# Fitting an antibody to a DUF3240 protein

How can an antibody grip a surface where small hydrophobic side chains lie among charged ones? It must cover valine, leucine and proline while leaving nearby arginines and carboxylates with water or hydrogen-bond partners. This site on the DUF3240 domain-containing protein from Hyphomicrobiales poses that problem across a largely helical stretch and neighbouring loops.

Target sequence: MDQPVCKLTLVYLPASEAHIVELMLNADPPLQGFTTFEAEGHGHSFSNATMRERVRGRIARGMLIVVLPRVRVPSLLDEIRVKAAIADLVYWVEPVDAFGRLAPVTASSHGADTVTE

Starting antibody Fv: VH: QVQLQESGPGLVKPSETLSLTCTVSGGSVSSGGYQWGWIRQPPGKGLEWIGSIYNIGFAYYNPSLKSRVTISVDTSKNQFSLKMNSMTAADTAVYYCARLKLYYDSEIKGYTSLISDYWGQGTLVTVSS VL: QSALTQPPSVSGAPGQRVAISCTGSSAYIGATGSVHWYQQLPRTAPKLLIYGNNKRPSGVPDRFSGSQSGTSASLVITGLQPEDEADYFCQSTDLDTHEVVFGTGTKVTVL

Computed backbone of the complex, before any changes:
Amino acid sequence: MDQPVCKLTLVYLPASEAHIVELMLNADPPLQGFTTFEAEGHGHSFSNATMRERVRGRIARGMLIVVLPRVRVPSLLDEIRVKAAIADLVYWVEPVDAFGRLAPVTASSHGADTVTE
Amino acid sequence: QVQLQESGPGLVKPSETLSLTCTVSGGSVSSGGYQWGWIRQPPGKGLEWIGSIYNIGFAYYNPSLKSRVTISVDTSKNQFSLKMNSMTAADTAVYYCARLKLYYDSEIKGYTSLISDYWGQGTLVTVSS
Amino acid sequence: QSALTQPPSVSGAPGQRVAISCTGSSAYIGATGSVHWYQQLPRTAPKLLIYGNNKRPSGVPDRFSGSQSGTSASLVITGLQPEDEADYFCQSTDLDTHEVVFGTGTKVTVL
Repeated sequence: MDQPVCKLTLVYLPASEAHIVELMLNADPPLQGFTTFEAEGHGHSFSNATMRERVRGRIARGMLIVVLPRVRVPSLLDEIRVKAAIADLVYWVEPVDAFGRLAPVTASSHGADTVTE
Repeated sequence: QVQLQESGPGLVKPSETLSLTCTVSGGSVSSGGYQWGWIRQPPGKGLEWIGSIYNIGFAYYNPSLKSRVTISVDTSKNQFSLKMNSMTAADTAVYYCARLKLYYDSEIKGYTSLISDYWGQGTLVTVSS
Repeated sequence: QSALTQPPSVSGAPGQRVAISCTGSSAYIGATGSVHWYQQLPRTAPKLLIYGNNKRPSGVPDRFSGSQSGTSASLVITGLQPEDEADYFCQSTDLDTHEVVFGTGTKVTVL
């Protein structure tokens, strides 16, 4: 039986990415795949910004997204805070109506992932 | 090996606030992925979960007690605490601190419960007029 | 009433088999909920005895076993010993609310 899943998004300083990625890869049980990408933060208040970044109002950010069981989120955030010593970590959680993998149909296959809108 | 020990007053007057502390040794309240919780047992009766907290601040409370309970963590002292307001005679019980962890069931392939894997020895709190 | 119900007491002679039931709703027992069991010896704190319906922690004798079917869980003690005289509690969780729920408790008496 599939548990309710959600999307967890993390925003962090790029220097923290290696620690976060290592923790995610070592999760037990394993998490499904996650994606990281580069972003720019915009705004007026940057606690870890350089002087140049504060003047420009832009700061480099790492982002990570993962789909996981909703009940796992509080414990995962607790692990991340403890093991990665991350300052300036922002997160949010979004519902996910459906999650799956579209698999190619083969001669021996009798199933496919279900995707809903 | 993780050990938990309750401390606090054994006697509380009606309407006053109970304050209990649990000291953790052989491990850390900062260990990620665990909830730190309180469970009570009135004399001769069953166990009642009061509430529990992740170190990052996500707290969960028994709905029947939620309006008068606060649980907190002090990482600098390796402790967590219970405050319960408006005590009455019905709150007389042995109070246990405990560590709880989320259980993954590999047959179901999902999380199905919390386990209370370590318990303190308990401390009797009597509410007497 | 409690969401998890147990018989108040069971008894058996040394060497006999006793069984303790724990019944509740599908939110607590079955496809969405696993049951744990705790042994509370007289004047002591509870100790984890069985977890995940049927698994024994290290150091728990194999005469203790657990099972689950439908919305009911069972703890079985075979080869009953005098030291098994204790209170036994089942426990589960509502994962939507994170509410931890203990069963009503069963006193095992060794005759």

The prefixes H: and L: mark the antibody's heavy and light chains, and residues without a prefix belong to the target. Numbering is sequential along each chain. The parent sequence is the best design so far, and each variant is built from it and compared with it. All structures and outcomes are computed predictions, with no experimental confirmation.

## 1. H:G33N and H:Y111I

Q: H:G33 in CDR-H1 makes a backbone hydrogen bond to D78. H:Y111 in CDR-H3 lies against P29, P69, V71 and R72, hydrogen-bonds to R72, and bonds to Q3 through its backbone. Does swapping them for asparagine and isoleucine weaken the interaction?

A: Yes, the predicted interaction is far weaker. The variant has no reliably modelled position on the target. Crowding near D78 or loss of the broad ring could be responsible, but this pair cannot separate the two.

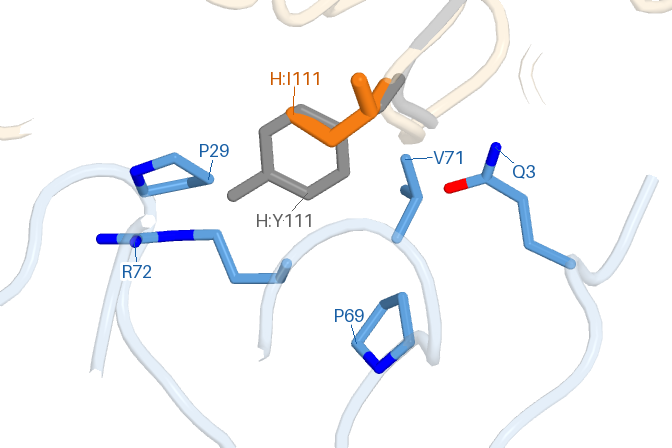
H:Y111I overlaid on the parent's pose near Q3, P29, P69, V71 and R72, with the old side chain gray, the new one orange and the target's residues blue. In every panel, a dashed line is a polar contact in that particular model; the text goes by what most predictions agree on, which may be fewer bonds.

## 2. H:G32R

Q: H:G32 in CDR-H1 only grazes D78, E79 and V82. Is arginine likely to make the antibody stickier?

A: No, it is predicted to be far less sticky, and no dependable binding arrangement emerges. Despite the nearby acids, the loop may need glycine's small size or backbone freedom.

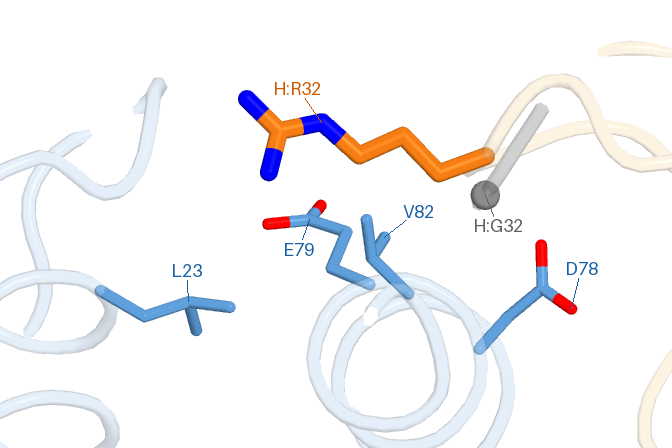
H:G32R with target residues L23, D78, E79 and V82.

## 3. L:G33A and L:H98Y

Q: L:G33 in CDR-L1 has no lasting target contact, and L:H98 in CDR-L3 just brushes V71. Assume they become alanine and tyrosine. Is binding predicted to drop?

A: No, it is predicted to rise, and both swaps enter the parent sequence. L:Y98 rests against V71 and hydrogen-bonds to its backbone, while L:D96 gains a salt bridge with R70. L:A33 still makes no consistent contact. The tyrosine offers the more visible explanation, but alanine could contribute by steadying its loop.

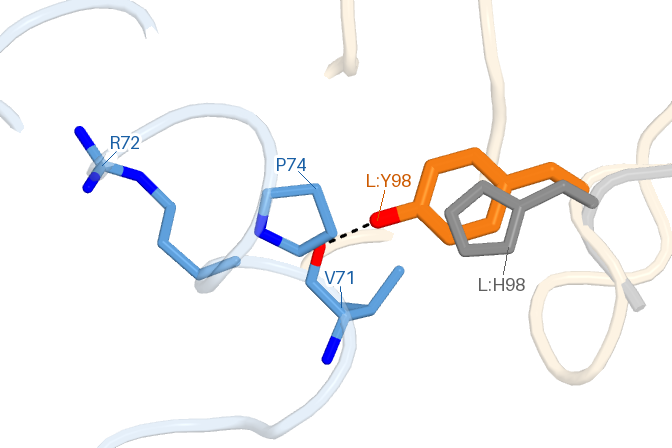
L:H98Y beside V71, R72 and P74.

## 4. H:G110R

Q: H:G110 in CDR-H3 makes only glancing contact with M1 and Q3. Does arginine weaken the interaction?

A: No, the predicted interaction tightens, and the swap is kept. H:R110 lies along Q3 and hydrogen-bonds to the backbone of M1. Its reach apparently outweighs the accompanying losses: H:I108 and L:T32 no longer press against M1, and the salt bridge between L:D96 and R70 disappears.

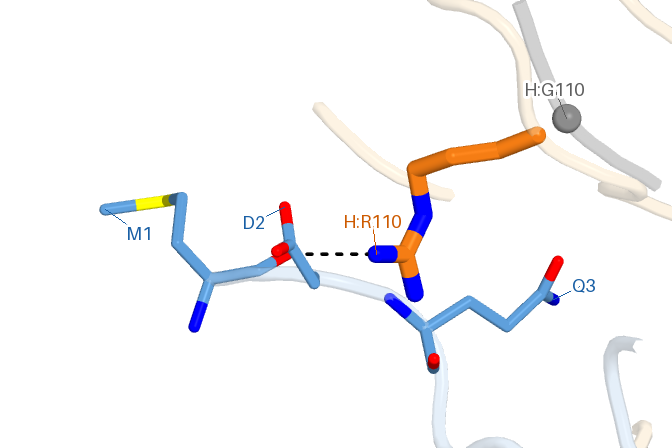
H:G110R beside M1, D2 and Q3.

## 5. H:R110T and L:L95M

Q: H:R110 engages M1 and Q3, while L:L95 in CDR-L3 lightly touches Q3 and V71. Are threonine and methionine, respectively, likely to make the antibody stickier?

A: No, it is expected to be much less sticky. H:T110 touches and hydrogen-bonds to Q3 but lacks the bond to M1, and L:M95 sits against V71. These reasonable-looking contacts do not explain so large a loss, and neither swap can be blamed alone.

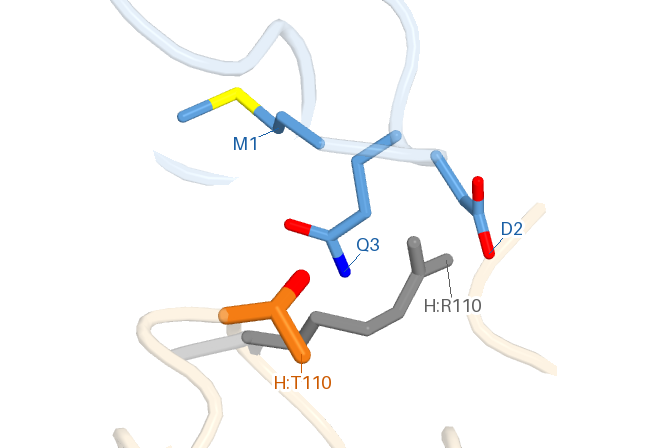
H:R110T with M1, D2 and Q3.

## 6. H:L102R

Q: H:L102 in CDR-H3 nestles against V71 and R72. Assume arginine takes its place. Is binding predicted to drop?

A: Yes, it is predicted to drop sharply, leaving no trustworthy model of the complex. The swap probably replaces a good nonpolar fit with a positive charge uncomfortably close to R72.

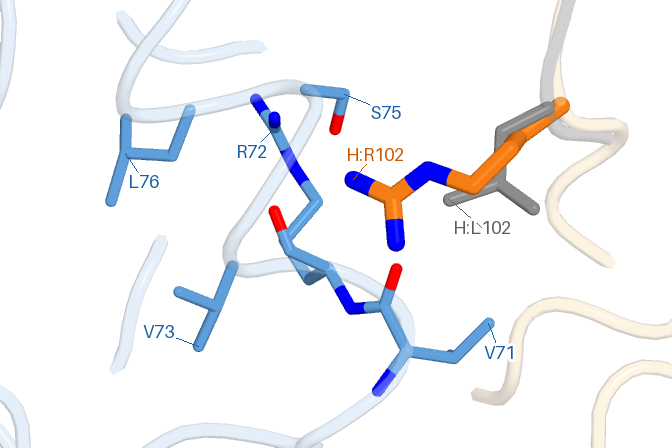
H:L102R overlaid on the parent's pose, with V71, R72, V73, S75 and L76.

## 7. H:R110Y

Q: H:R110 contacts Q3 and bonds to the backbone of M1. Does tyrosine weaken the interaction?

A: No, the predicted interaction is essentially unaffected, and the parent sequence keeps arginine. H:Y110 gives up the hydrogen bond and lies against D2 and Q3. This suggests that a large side chain reaching the target's N-terminus matters more than positive charge.

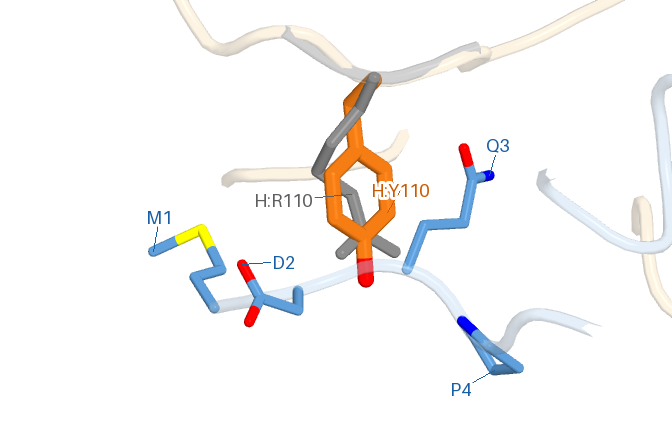
H:R110Y beside M1, D2, Q3 and P4.

## 8. H:Y111F

Q: H:Y111 covers P29, P69, V71 and R72, with hydrogen bonds to R72 and Q3. Is phenylalanine likely to make the antibody stickier?

A: No, it is predicted to be far less sticky, and its placement becomes uncertain. Only the hydroxyl is removed, so the reach or polarity it gives the ring seems important. That does not establish that any particular hydrogen bond is essential.

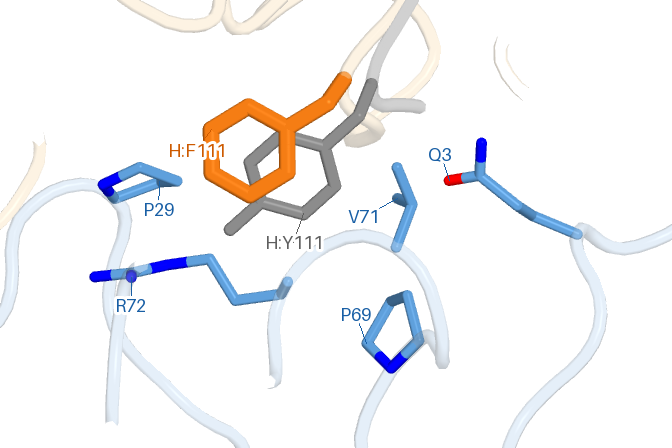
H:Y111F overlaid on the parent's pose, with Q3, P29, P69, V71 and R72.

## 9. H:G33R

Q: H:G33 bonds to D78 through its backbone. Assume arginine is introduced here. Is binding predicted to drop?

A: Yes, it is predicted to drop. H:R33 keeps that bond and adds contact with E79, but H:N55 loses its own backbone bond to D78. A side chain here may disturb how the two loops fit around the aspartate.

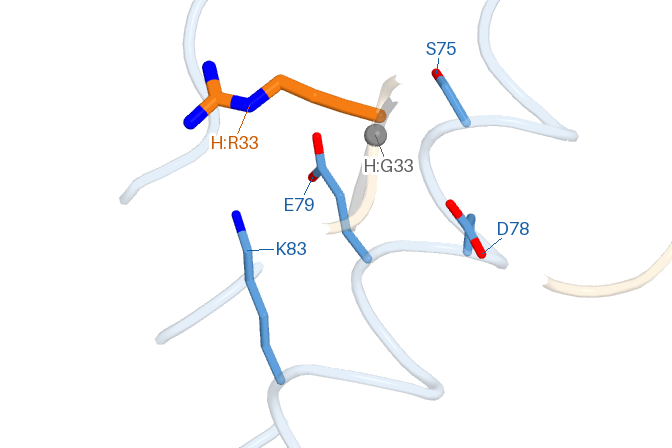
H:G33R near S75, D78, E79 and K83.

## 10. H:Y111L

Q: H:Y111 bonds to Q3 and R72 and spans the patch around P29, P69 and V71. Does leucine weaken the interaction?

A: Yes, the predicted interaction weakens greatly, with no convincing docked arrangement. Hydrophobicity alone appears insufficient, perhaps because a short, branched side chain cannot cover the same surface.

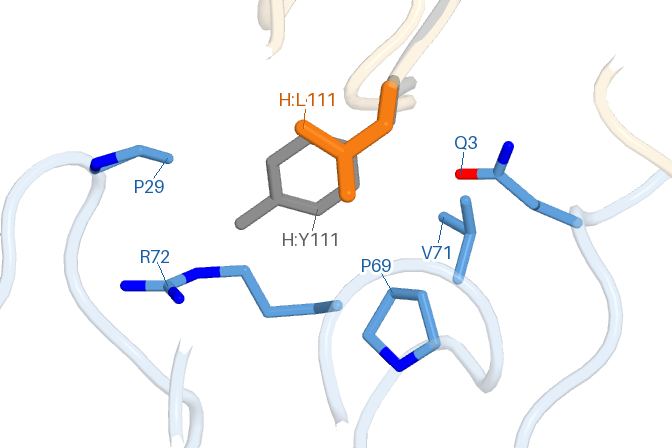
H:Y111L overlaid on the parent's pose, with Q3, P29, P69, V71 and R72.

## 11. H:Y104F

Q: H:Y104 in CDR-H3 leans on P29. Is phenylalanine likely to make the antibody stickier?

A: No, predicted binding is about the same, and tyrosine stays. H:F104 meets P29 too, so the ring probably does the work here, as is common when aromatic residues lie against proline.

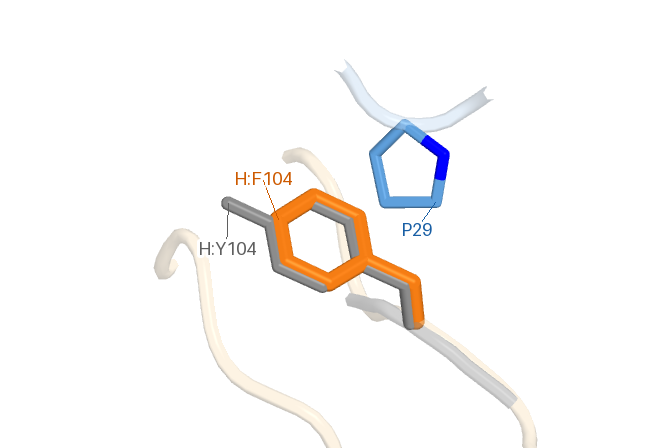
H:Y104F beside P29.

## 12. H:G33Q

Q: H:G33 offers D78 a backbone hydrogen bond. Assume it becomes glutamine. Is binding predicted to drop?

A: Yes, a large drop is predicted. H:Q33 has no persistent target contact, H:N55 loses its bond to D78, and H:L102 loses contact with R72. Glycine seems to permit a close approach that side chains disrupt, though size alone cannot explain why glutamine fares worse than arginine.

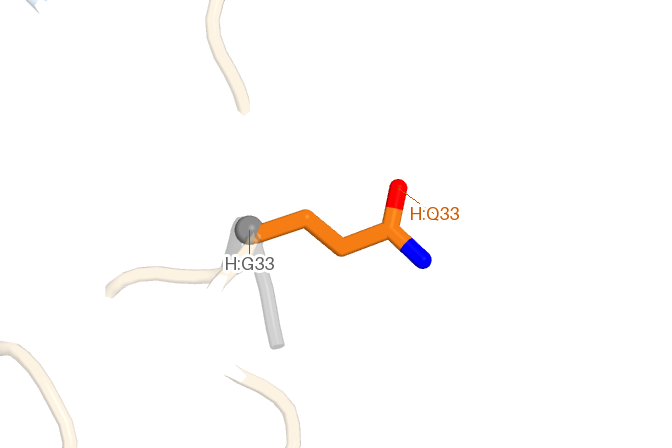
H:G33Q with the parent overlaid on the variant's pose and no target residue close enough to draw.

## 13. H:N55T

Q: H:N55 in CDR-H2 hydrogen-bonds to D78 through its backbone. Does threonine weaken the interaction?

A: No, the modelled interaction tightens, and the swap joins the parent sequence. H:T55 makes the same bond, so the contacts do not explain the gain. Threonine's branched side chain may help set the loop's shape.

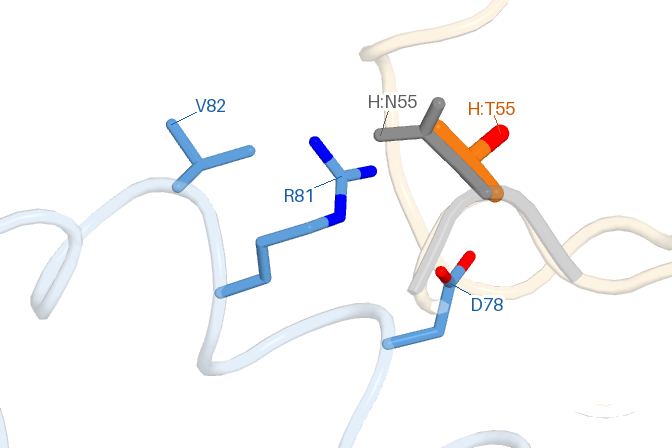
H:N55T near D78, R81 and V82.

## 14. H:S116I

Q: H:S116 in CDR-H3 has no regular contact with the target. Is isoleucine likely to make the antibody stickier?

A: Yes, it is predicted to be stickier, and the swap is carried forward. H:I116 also lacks steady contact, but H:S30 in CDR-H1 gains a backbone hydrogen bond to R81. The benefit is probably indirect, perhaps through packing within the antibody that adjusts its loops.

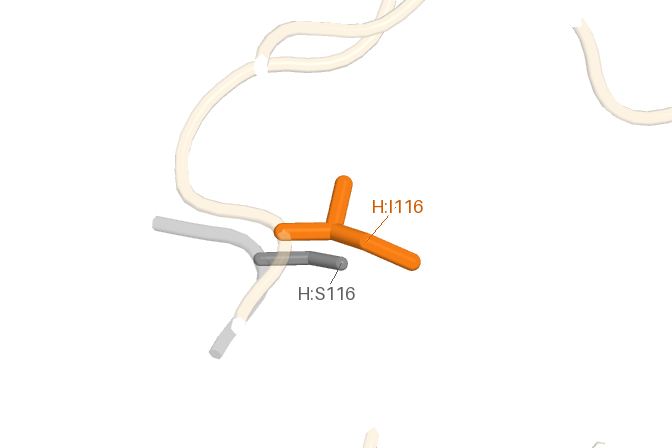
H:S116I, with no target residue near enough to draw.

## 15. H:Y111W

Q: H:Y111 now lies against Q3, P29, P69, V71 and R72, with its hydrogen bonds to Q3 and R72 intact. Assume tryptophan replaces it. Is binding predicted to drop?

A: No, it is predicted to stay level, and the parent sequence retains tyrosine. H:W111 covers the same residues and keeps the backbone bond to Q3. The hydrogen bond to R72 disappears, as does the contact between H:L102 and R72. That bond thus appears dispensable when a larger ring, also carrying a polar group, fills the site.

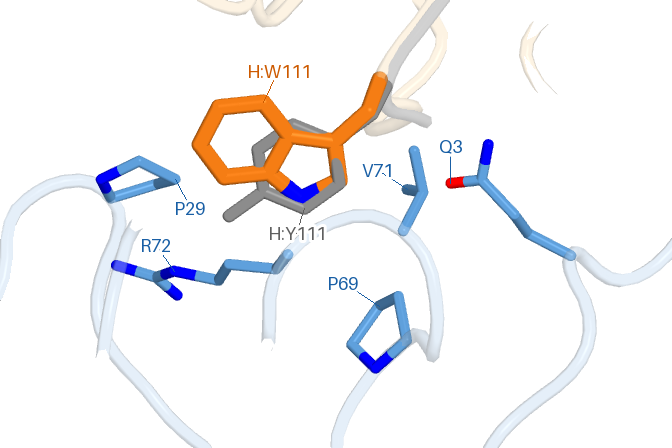
H:Y111W among Q3, P29, P69, V71 and R72.

## 16. L:L95E

Q: L:L95 rests against V71 in the current parent sequence. Does glutamate weaken the interaction?

A: Yes, it weakens the predicted interaction. L:E95 holds no stable target contact, and the bond from H:S30 to R81 is lost. A carboxylate probably prefers water to the nonpolar surface of valine.

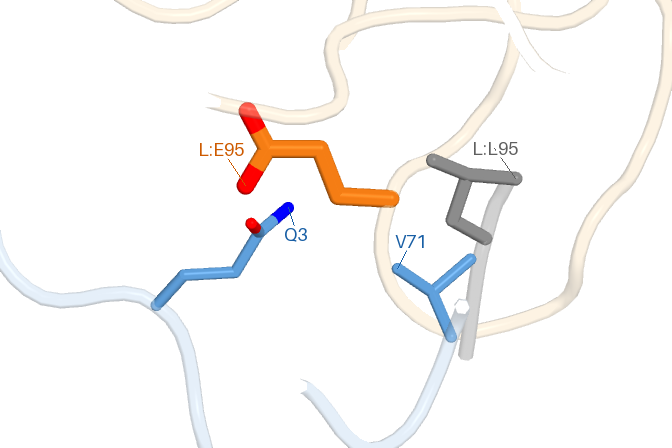
L:L95E with Q3 and V71.

## What the target wants

The best design carries H:N55T, H:G110R, H:S116I, L:G33A and L:H98Y. It is predicted to bind far better than the starting antibody, with a confidently modelled interface.

Final sequence: VH: QVQLQESGPGLVKPSETLSLTCTVSGGSVSSGGYQWGWIRQPPGKGLEWIGSIYTIGFAYYNPSLKSRVTISVDTSKNQFSLKMNSMTAADTAVYYCARLKLYYDSEIKRYTSLIIDYWGQGTLVTVSS VL: QSALTQPPSVSGAPGQRVAISCTGSSAYIGATASVHWYQQLPRTAPKLLIYGNNKRPSGVPDRFSGSQSGTSASLVITGLQPEDEADYFCQSTDLDTYEVVFGTGTKVTVL

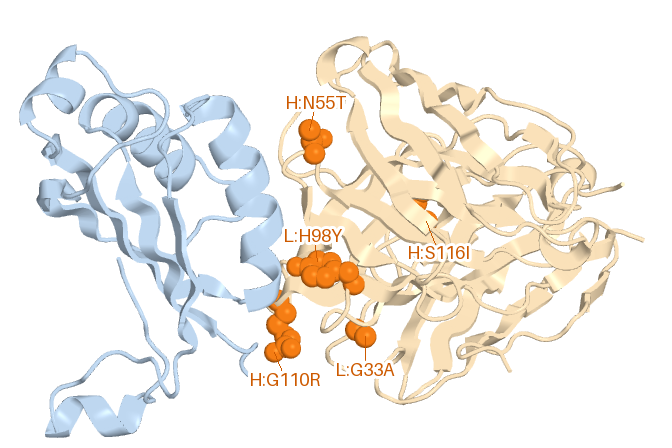
The whole final complex, with the target pale blue, the antibody pale orange and side chains that differ from the start as orange spheres.

Around D78, the predictions favor a close approach by the antibody's backbone. H:G33, H:T55 and H:I56 all bond to this aspartate that way, and H:S30 does the same with R81. Alongside, H:Y54, H:I56 and H:F58 supply aromatic and aliphatic cover for the helix around P74 and L77.

Around V71, they favor nonpolar side chains and broad rings: leucine at H:102 and L:95, tyrosine or tryptophan at H:111, and tyrosine at L:98, tested only together with L:A33. Either tyrosine or phenylalanine at H:104 suits P29, and either arginine or tyrosine at H:110 suits the target's N-terminus. Isoleucine at H:116 appears to help without steady contact of its own.

The predictions argue against replacing H:G32 or H:G33 with long polar side chains, reducing H:Y111 to phenylalanine or an aliphatic residue, and putting charge in place of the leucines facing V71. Although the site is rich in charged residues, the models favor backbone hydrogen bonds and close packing over added charges facing its acids.